# Reading a minibinder interface on a bacterial SCP-2 protein

Our target is a bacterial protein of the SCP-2 sterol transfer family, possibly a single domain of it.

Target sequence: MLESLADTINADAALVRRGRYVNATMLWDLGDERYAVAIEHGRVVSVQKPHVMATWTFAVRAPLSEWQEFWHADPKPGSHDILALLRRQVAVVEGDLHPFMANLMYFKGVLAAPRQGAK

The site is mostly helical. One stretch of the target presents Leu83, Leu86 and Arg87, and another carries Leu97, His98, Met101, Met105 and Lys108. Between them in sequence runs a strand with Val92 and Val93, while loops contribute Arg20, Tyr21, Asp81, Gln89 and Asp96.

We begin with a 93-residue minibinder that meets this surface mainly through its first, second and fifth helices.

Starting sequence: SEREEALRRFASVNDLSPEAKQAALVQLGKPADALDEIAREVERLGGASDADIQRMIARFSGRFPPPENPELARSPAFQPENLIRAFVVLLQN

In silico complex, binder last:
Amino acid sequence: MLESLADTINADAALVRRGRYVNATMLWDLGDERYAVAIEHGRVVSVQKPHVMATWTFAVRAPLSEWQEFWHADPKPGSHDILALLRRQVAVVEGDLHPFMANLMYFKGVLAAPRQGAK
Amino acid sequence: SEREEALRRFASVNDLSPEAKQAALVQLGKPADALDEIAREVERLGGASDADIQRMIARFSGRFPPPENPELARSPAFQPENLIRAFVVLLQN
């Protein structure tokens, strides 16, 4: 599902610059699937399904149905922004919250990146 | 530097109780539209001076409700002025 994520994010120079201080691994949890997204200086350097012993800096978790609406080209109010998902408590961020909070606009862009695959 | 000071304001977020960590995420979602407006204003300015930050604090603080969680209410990082300043500083630096 997120296999092209690195190409999408890394092609967006403004987004990469916004995250230029980010060096972290984000676990992106879609419910039935999870992806370890490794970031160095705002560039996605790998996207891999985690092995059983994998570690990450923080995780962003939500049900697949919430991600599907969030990634729609024109999402419903309340599903349009990761901060709205957090406010409704249908998404959670776990682990080291500091990189997420310190780079909020970067991660808003990263989490919305799959929208570019919707026509 | 201003960036280092902004990062230090969030340094204690990981020391919050599990309940307070979840409350912090919910709290950040409350001013989401204001955060988007601030980000667009920083972009329009090509970076915000200290005077610009003070104007944004005056303009937007009322859209940042005070934390209801007691642990967050005691944290200076979650007061509206400090959130706005840290957000702008981290965004542009």
């Amino acid at each position: 599902m997120l296999e092209s994520l690195a190409d999408t994010i890394n092609a967006d120079a403004a987004l990469v610059r916004r995250g230029r201080y980010v060096n972290a691994t984000m676990l992106w949890d879609l419910g039935d699937e999870r992806y370890a997204v490794a970031i160095e200086h705002g560039r996605v350097v790998s996207v891999q399904k985690p092995h059983v012993m994998a570690t990450w800096t923080f995780a962003v978790r939500a049900p697949l149905s919430e991600w599907q609406e969030f990634w729609h080209a024109d999402p419903k109010p309340g599903s349009h922004d990761i901060l709205a998902l957090l406010r409704r408590q249908v998404a959670v961020v776990e682990g080291d919250l500091h990189p997420f909070m310190a780079n909020l606009m970067y991660f808003k862009g990263v989490l919305a990146a799959p929208r570019q695959g919707a026509k | 530097s201003e960036r280092e000071e902004a990062l230090r304001r969030f340094a204690s977020v990981n020391d919050l109780s599990p309940e307070a960590k979840q409350a912090a995420l919910v709290q950040l979602g409350k001013p989401a539209d204001a955060l988007d407006e601030i980000a667009r204003e920083v972009e329009r300015l090509g970076g915000a001076s200290d005077a610009d930050i003070q104007r944004m604090i005056a303009r937007f603080s009322g859209r940042f409700p005070p934390p209801e969680n007691p642990e967050l209410a005691r944290s200076p990082a979650f007061q509206p002025e400090n959130l706005i300043r840290a957000f702008v500083v981290l965004l542009q630096n």

All the structures and binding effects we will see are computed, and none has been measured. Each step makes one substitution in the working design, the best so far, and is compared with it.

## The rim and the polar contacts

We start in the binder's second helix, with arginine in place of Pro31, a residue that has no lasting contact with the target. Computed binding goes up. The arginine has no such contact either, although binder Phe10 gains target Ala102 and binder Val13 loses target His98. The benefit may be indirect, since removing a proline can let a helix settle more comfortably. Arg31 joins the working design.

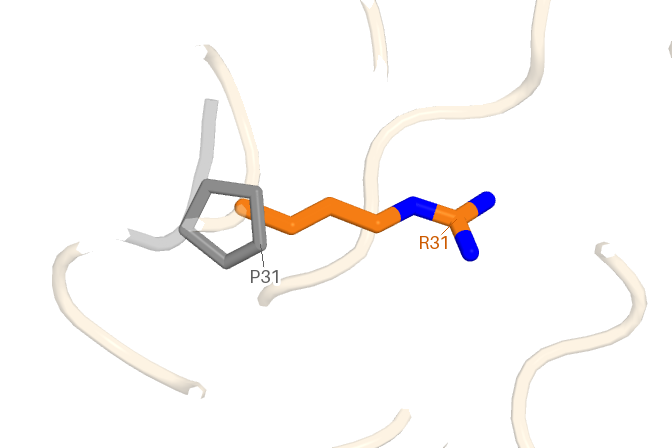
Arginine in place of binder Pro31, with no target residue near enough to draw; in the close-ups, old side chains are gray, new ones orange and target residues blue. Throughout, dashed lines are the polar contacts of just the one model drawn; a bond that most other predictions lack is treated as absent in the text.

Now try alanine in place of Asn14, in the first helix. The asparagine lies against target Asp96 and hydrogen-bonds both to it and to the backbone of Leu97. The substitution is predicted to be neutral. Alanine only grazes Asp96, but new hydrogen bonds link binder Lys21 to the target's Gly95 backbone and binder Gln22 to target Gln89. These may make up for the loss. We keep Asn14.

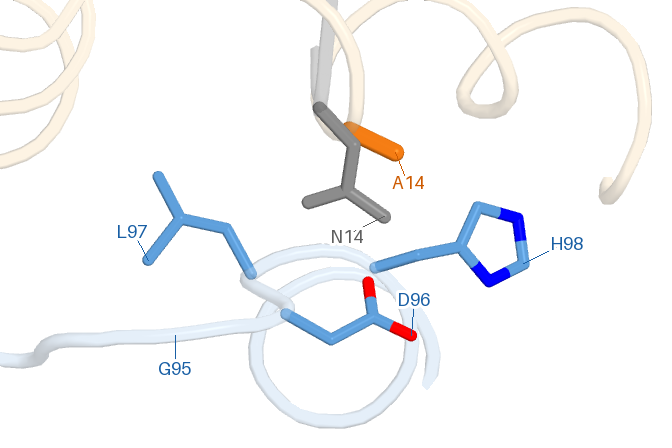
Alanine in place of binder Asn14, beside target Gly95, Asp96, Leu97 and His98.

Over in the fifth helix, we put proline in place of Leu91, which rests on target Met105. Predicted affinity is about the same. The proline makes no regular contact, and binder Phe87 also leaves Met105. Among other shifts, binder Ala11 reaches target His98. So close to the end of the chain, a proline probably has little helix to disrupt. Leu91 stays.

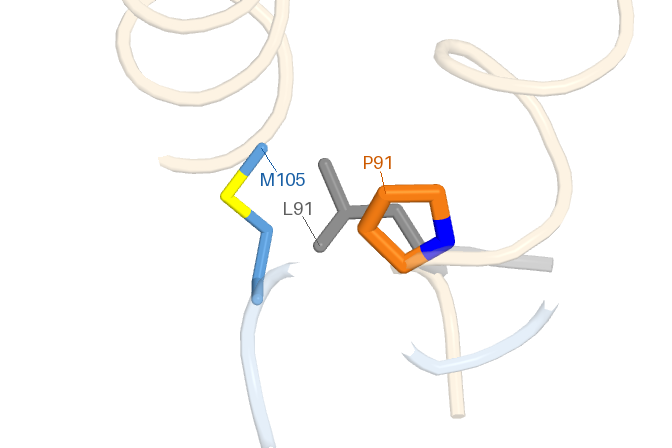
Proline in place of binder Leu91, with target Met105.

At the other end of the chain comes glutamate in place of Arg3, whose side chain leans on target Tyr21. This variant is a far poorer predicted binder. Glutamate does not hold Tyr21, and although other contacts appear, binder Leu7 loses its packing against target His98 and binder Ala39 leaves target Met105. Reversing the charge amid the binder's own glutamates might unsettle the first helix, but the contacts do not establish a cause.

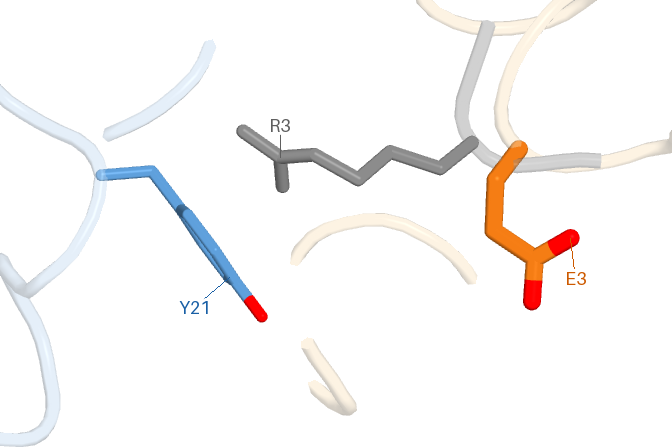
Glutamate in place of binder Arg3, with target Tyr21.

## The second helix and the first helix's tip

Next is lysine in place of Leu25, a second-helix residue nestled against target Leu86 and Val93. Computed binding goes down sharply. The variant cannot be placed on the target with any confidence, so we have no new contacts to read. The likely trouble is that a charged group must give up its water to enter this hydrophobic patch.

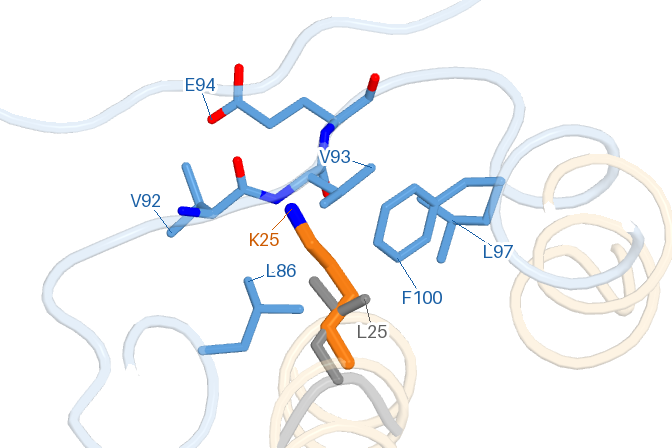
Lysine in place of binder Leu25, overlaid on the earlier pose with target Leu86, Val92, Val93, Glu94, Leu97 and Phe100.

We return to the first helix for isoleucine in place of Arg3, the neighbor of target Tyr21. Predicted affinity is lower, though less dramatically than with glutamate. The Tyr21 contact disappears and nothing else visibly changes. A branched, greasy side chain may be awkward at this exposed helix tip, but that is only an inference.

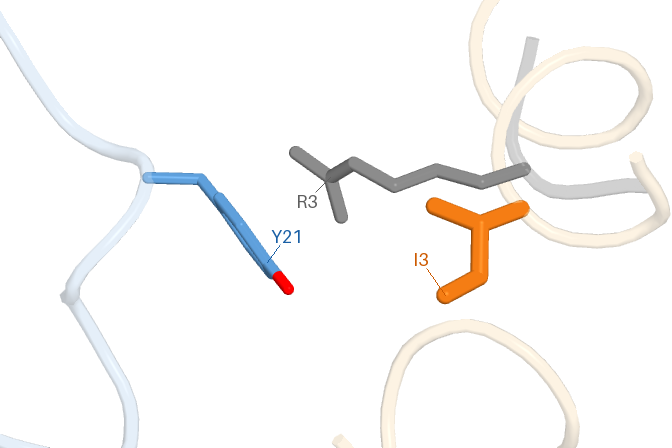
Isoleucine in place of binder Arg3, with target Tyr21.

What about glutamine in place of Lys30? This second-helix lysine lies alongside target Arg87, so two positive side chains sit together. The substitution is predicted to be deleterious. Glutamine still lies against Arg87, and binder Val13 even regains target His98. The contacts leave this result unexplained, and we retain the lysine.

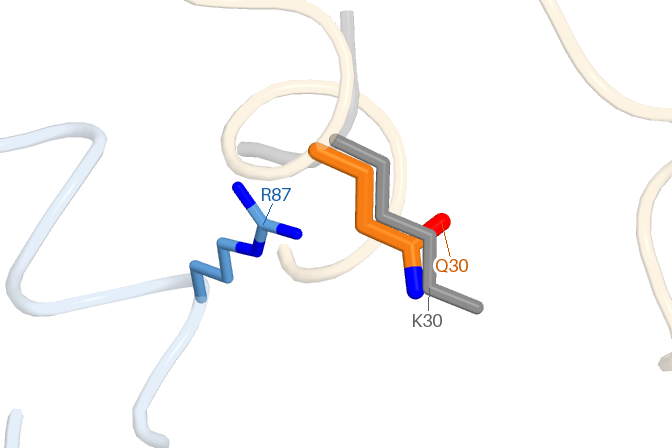
Glutamine in place of binder Lys30, with target Arg87.

## Around the target's His98, Arg87 and Lys108

In the first helix we try glutamate in place of Ala11, which just brushes target His98. Computed binding hardly moves. The longer side chain does settle against the histidine, but any gain may be offset by the cost of partly shielding a charge from water. Ala11 remains.

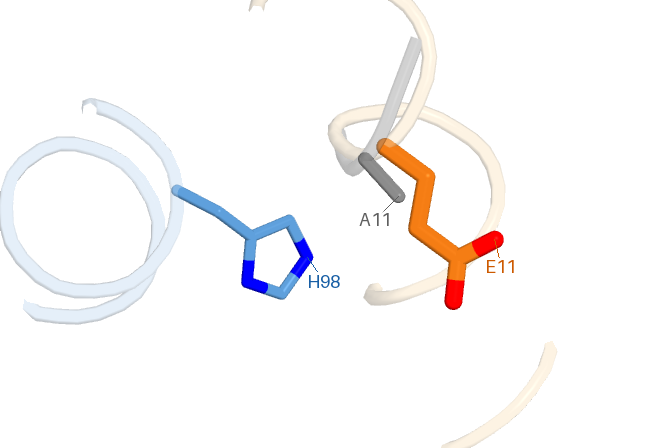
Glutamate in place of binder Ala11, with target His98.

Then we have threonine in place of Gly29, where the second helix passes target Leu83 and Arg87 with only a light touch. Predicted affinity is much lower. Threonine presses against target Leu86 and Arg87, while in the binder's first helix Leu7, Phe10 and Val13 lose their packing with target His98, Met101 and Leu97, respectively. A few other contacts form, but the added bulk seems to lever the binder out of position.

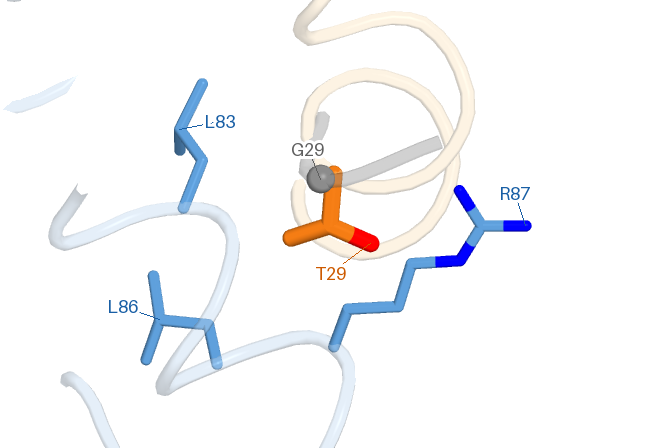
Threonine in place of binder Gly29, with target Leu83, Leu86 and Arg87.

Farther along that helix, consider serine in place of Asp36. The aspartate forms a salt bridge with target Lys108 but also sits near the like charge of target Asp81. The result is an equally good predicted binder, or nearly so. Serine hydrogen-bonds to Lys108, and giving up an attraction and a repulsion together plausibly cancels out. We stay with Asp36.

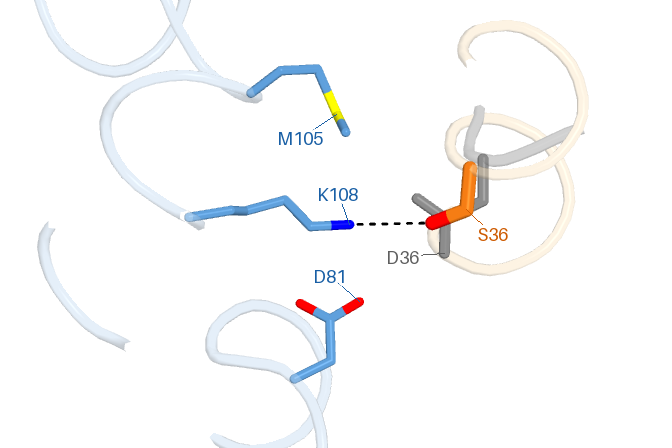
Serine in place of binder Asp36, with target Asp81, Met105 and Lys108.

## Along the target's Leu97 and Met101

Early in the second helix, we put isoleucine in place of Lys21, which lies across target Leu97. Computed binding goes down steeply. No reliable arrangement of the complex emerges, so any explanation is tentative. Lysine can lay its flexible carbon chain on a leucine while keeping its tip in water, and a short, branched isoleucine may not fit that space.

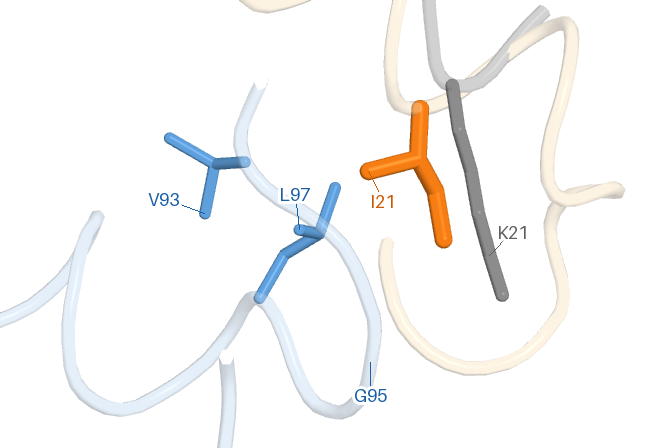
Isoleucine in place of binder Lys21, overlaid on the earlier pose with target Val93, Gly95 and Leu97.

Now take phenylalanine in place of the binder's own Leu83, a fifth-helix residue with no consistent target contact. This one is a better predicted binder. The ring only skims target Met101, but binder Leu28 now reaches target Leu104 and binder Ala11 settles against target His98, while binder Phe10 lets go of target Ala102. The larger side chain may fill space behind the interface and so adjust its neighbors. Phe83 joins Arg31 in the working design.

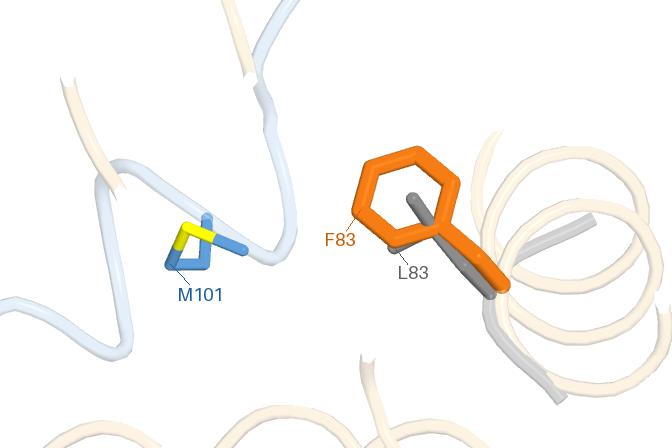
Phenylalanine in place of binder Leu83, with target Met101.

On this background we try proline in place of Val13, which sits against target Leu97 and Met101. Predicted affinity is lower. Proline keeps both contacts, and binder Asn14 gains packing against target Asp96. The cost probably lies in the binder's backbone, because proline lacks the amide hydrogen that helps knit a helix together.

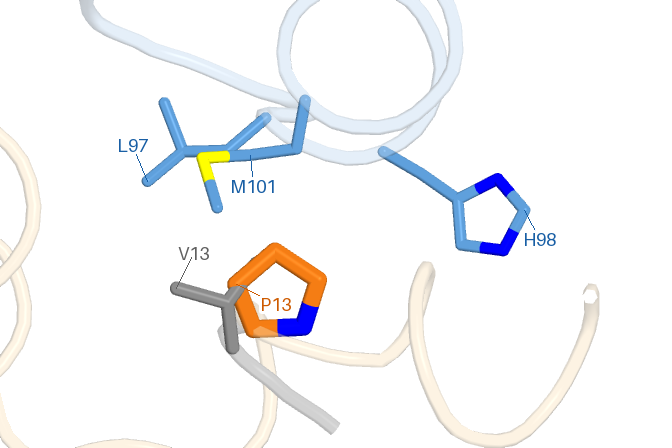
Proline in place of binder Val13, with target Leu97, His98 and Met101.

## The first two helices and their neighbors

Back in the second helix comes proline in place of Gly29, with its faint contacts to target Leu83 and Arg87. The substitution is predicted to be strongly deleterious. Proline pushes against target Leu83, Leu86 and Arg87. Despite gains elsewhere, binder Leu25, Val26 and Lys30 lose target Leu86, Gln89 and Arg87, respectively. Together with the threonine result, this suggests there is little room for a side chain, and proline may bend the helix as well.

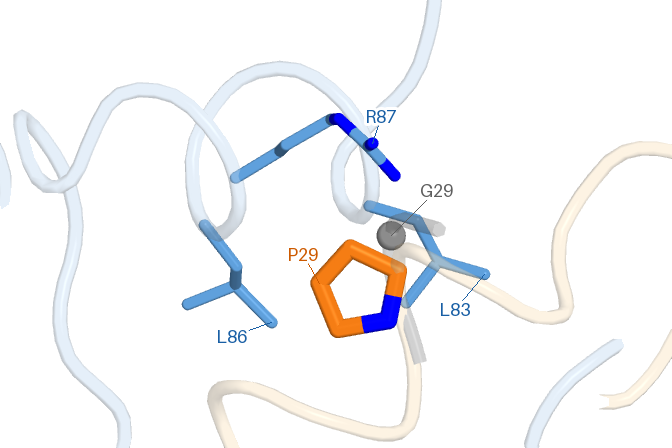
Proline in place of binder Gly29, with target Leu83, Leu86 and Arg87.

Here is serine in place of Arg3, again removing the side chain that meets target Tyr21. Computed binding is essentially unchanged. Serine does not hold the tyrosine, and binder Leu7 parts from target His98, while binder Phe10, Val13 and Leu25 pick up contacts. So losing Tyr21 is unlikely to explain the glutamate and isoleucine results by itself. A small, uncharged polar residue may simply suit this helix tip, though the background has also changed. We keep Arg3.

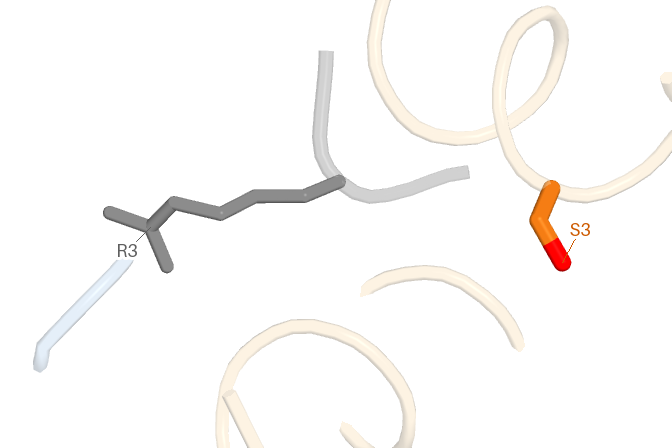
Serine in place of binder Arg3, with the old binder overlaid on the new pose and no target residue near enough to draw.

We also try serine in place of Ala11, which in the current working design rests against target His98. The substitution is predicted to be neutral. Serine touches the histidine more lightly, binder Asn14 gains packing against target Asp96, and binder Leu28 leaves target Met101. As with glutamate, the position appears tolerant, and the alanine stays.

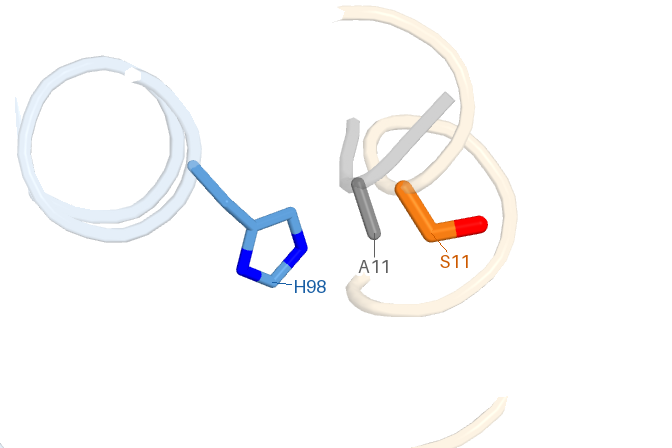
Serine in place of binder Ala11, with target His98.

## What this target wants from a binder

The best design overall carries arginine in place of Pro31 and phenylalanine in place of Leu83. Its predicted affinity is much higher than that of the starting design, and its interface is modelled with confidence.

Final sequence: SEREEALRRFASVNDLSPEAKQAALVQLGKRADALDEIAREVERLGGASDADIQRMIARFSGRFPPPENPELARSPAFQPENFIRAFVVLLQN

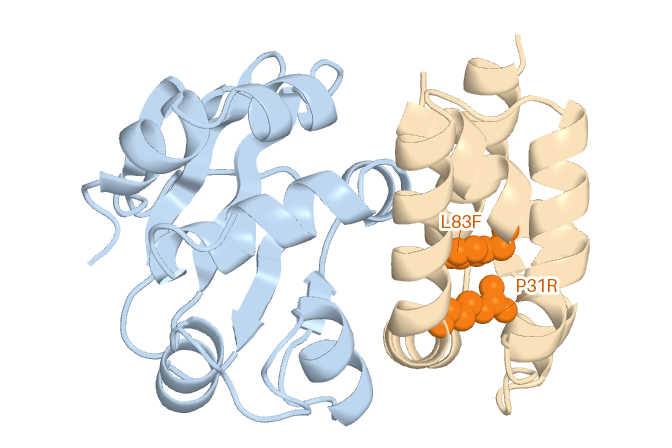
The final complex, with the target in pale blue, the binder in pale orange and the side chains that differ from the start as orange spheres.

The predictions favor a hydrophobic center with a close fit. Binder Leu25 covers target Leu86, Val92 and Val93, and should stay nonpolar. Binder Phe10, Val13, Leu28 and Phe78 gather around target Met101, although of these only Val13 was varied. Beside this center, the models prefer a long, flexible lysine at binder position 21, glycine at 29 and lysine over glutamine at 30.

The edges look more forgiving. Binder positions 11, 14, 36 and 91 accept the replacements tried, even where a hydrogen bond or salt bridge is lost, and position 3 takes arginine or serine. Just off the contact surface, the predictions favor arginine at 31 and an aromatic ring at 83, probably for the way they support the binding helices.

What the predictions advise against is a charge at binder position 25, bulk at 29, isoleucine at 21, glutamate or isoleucine at 3, and proline at 13, 29 or 31.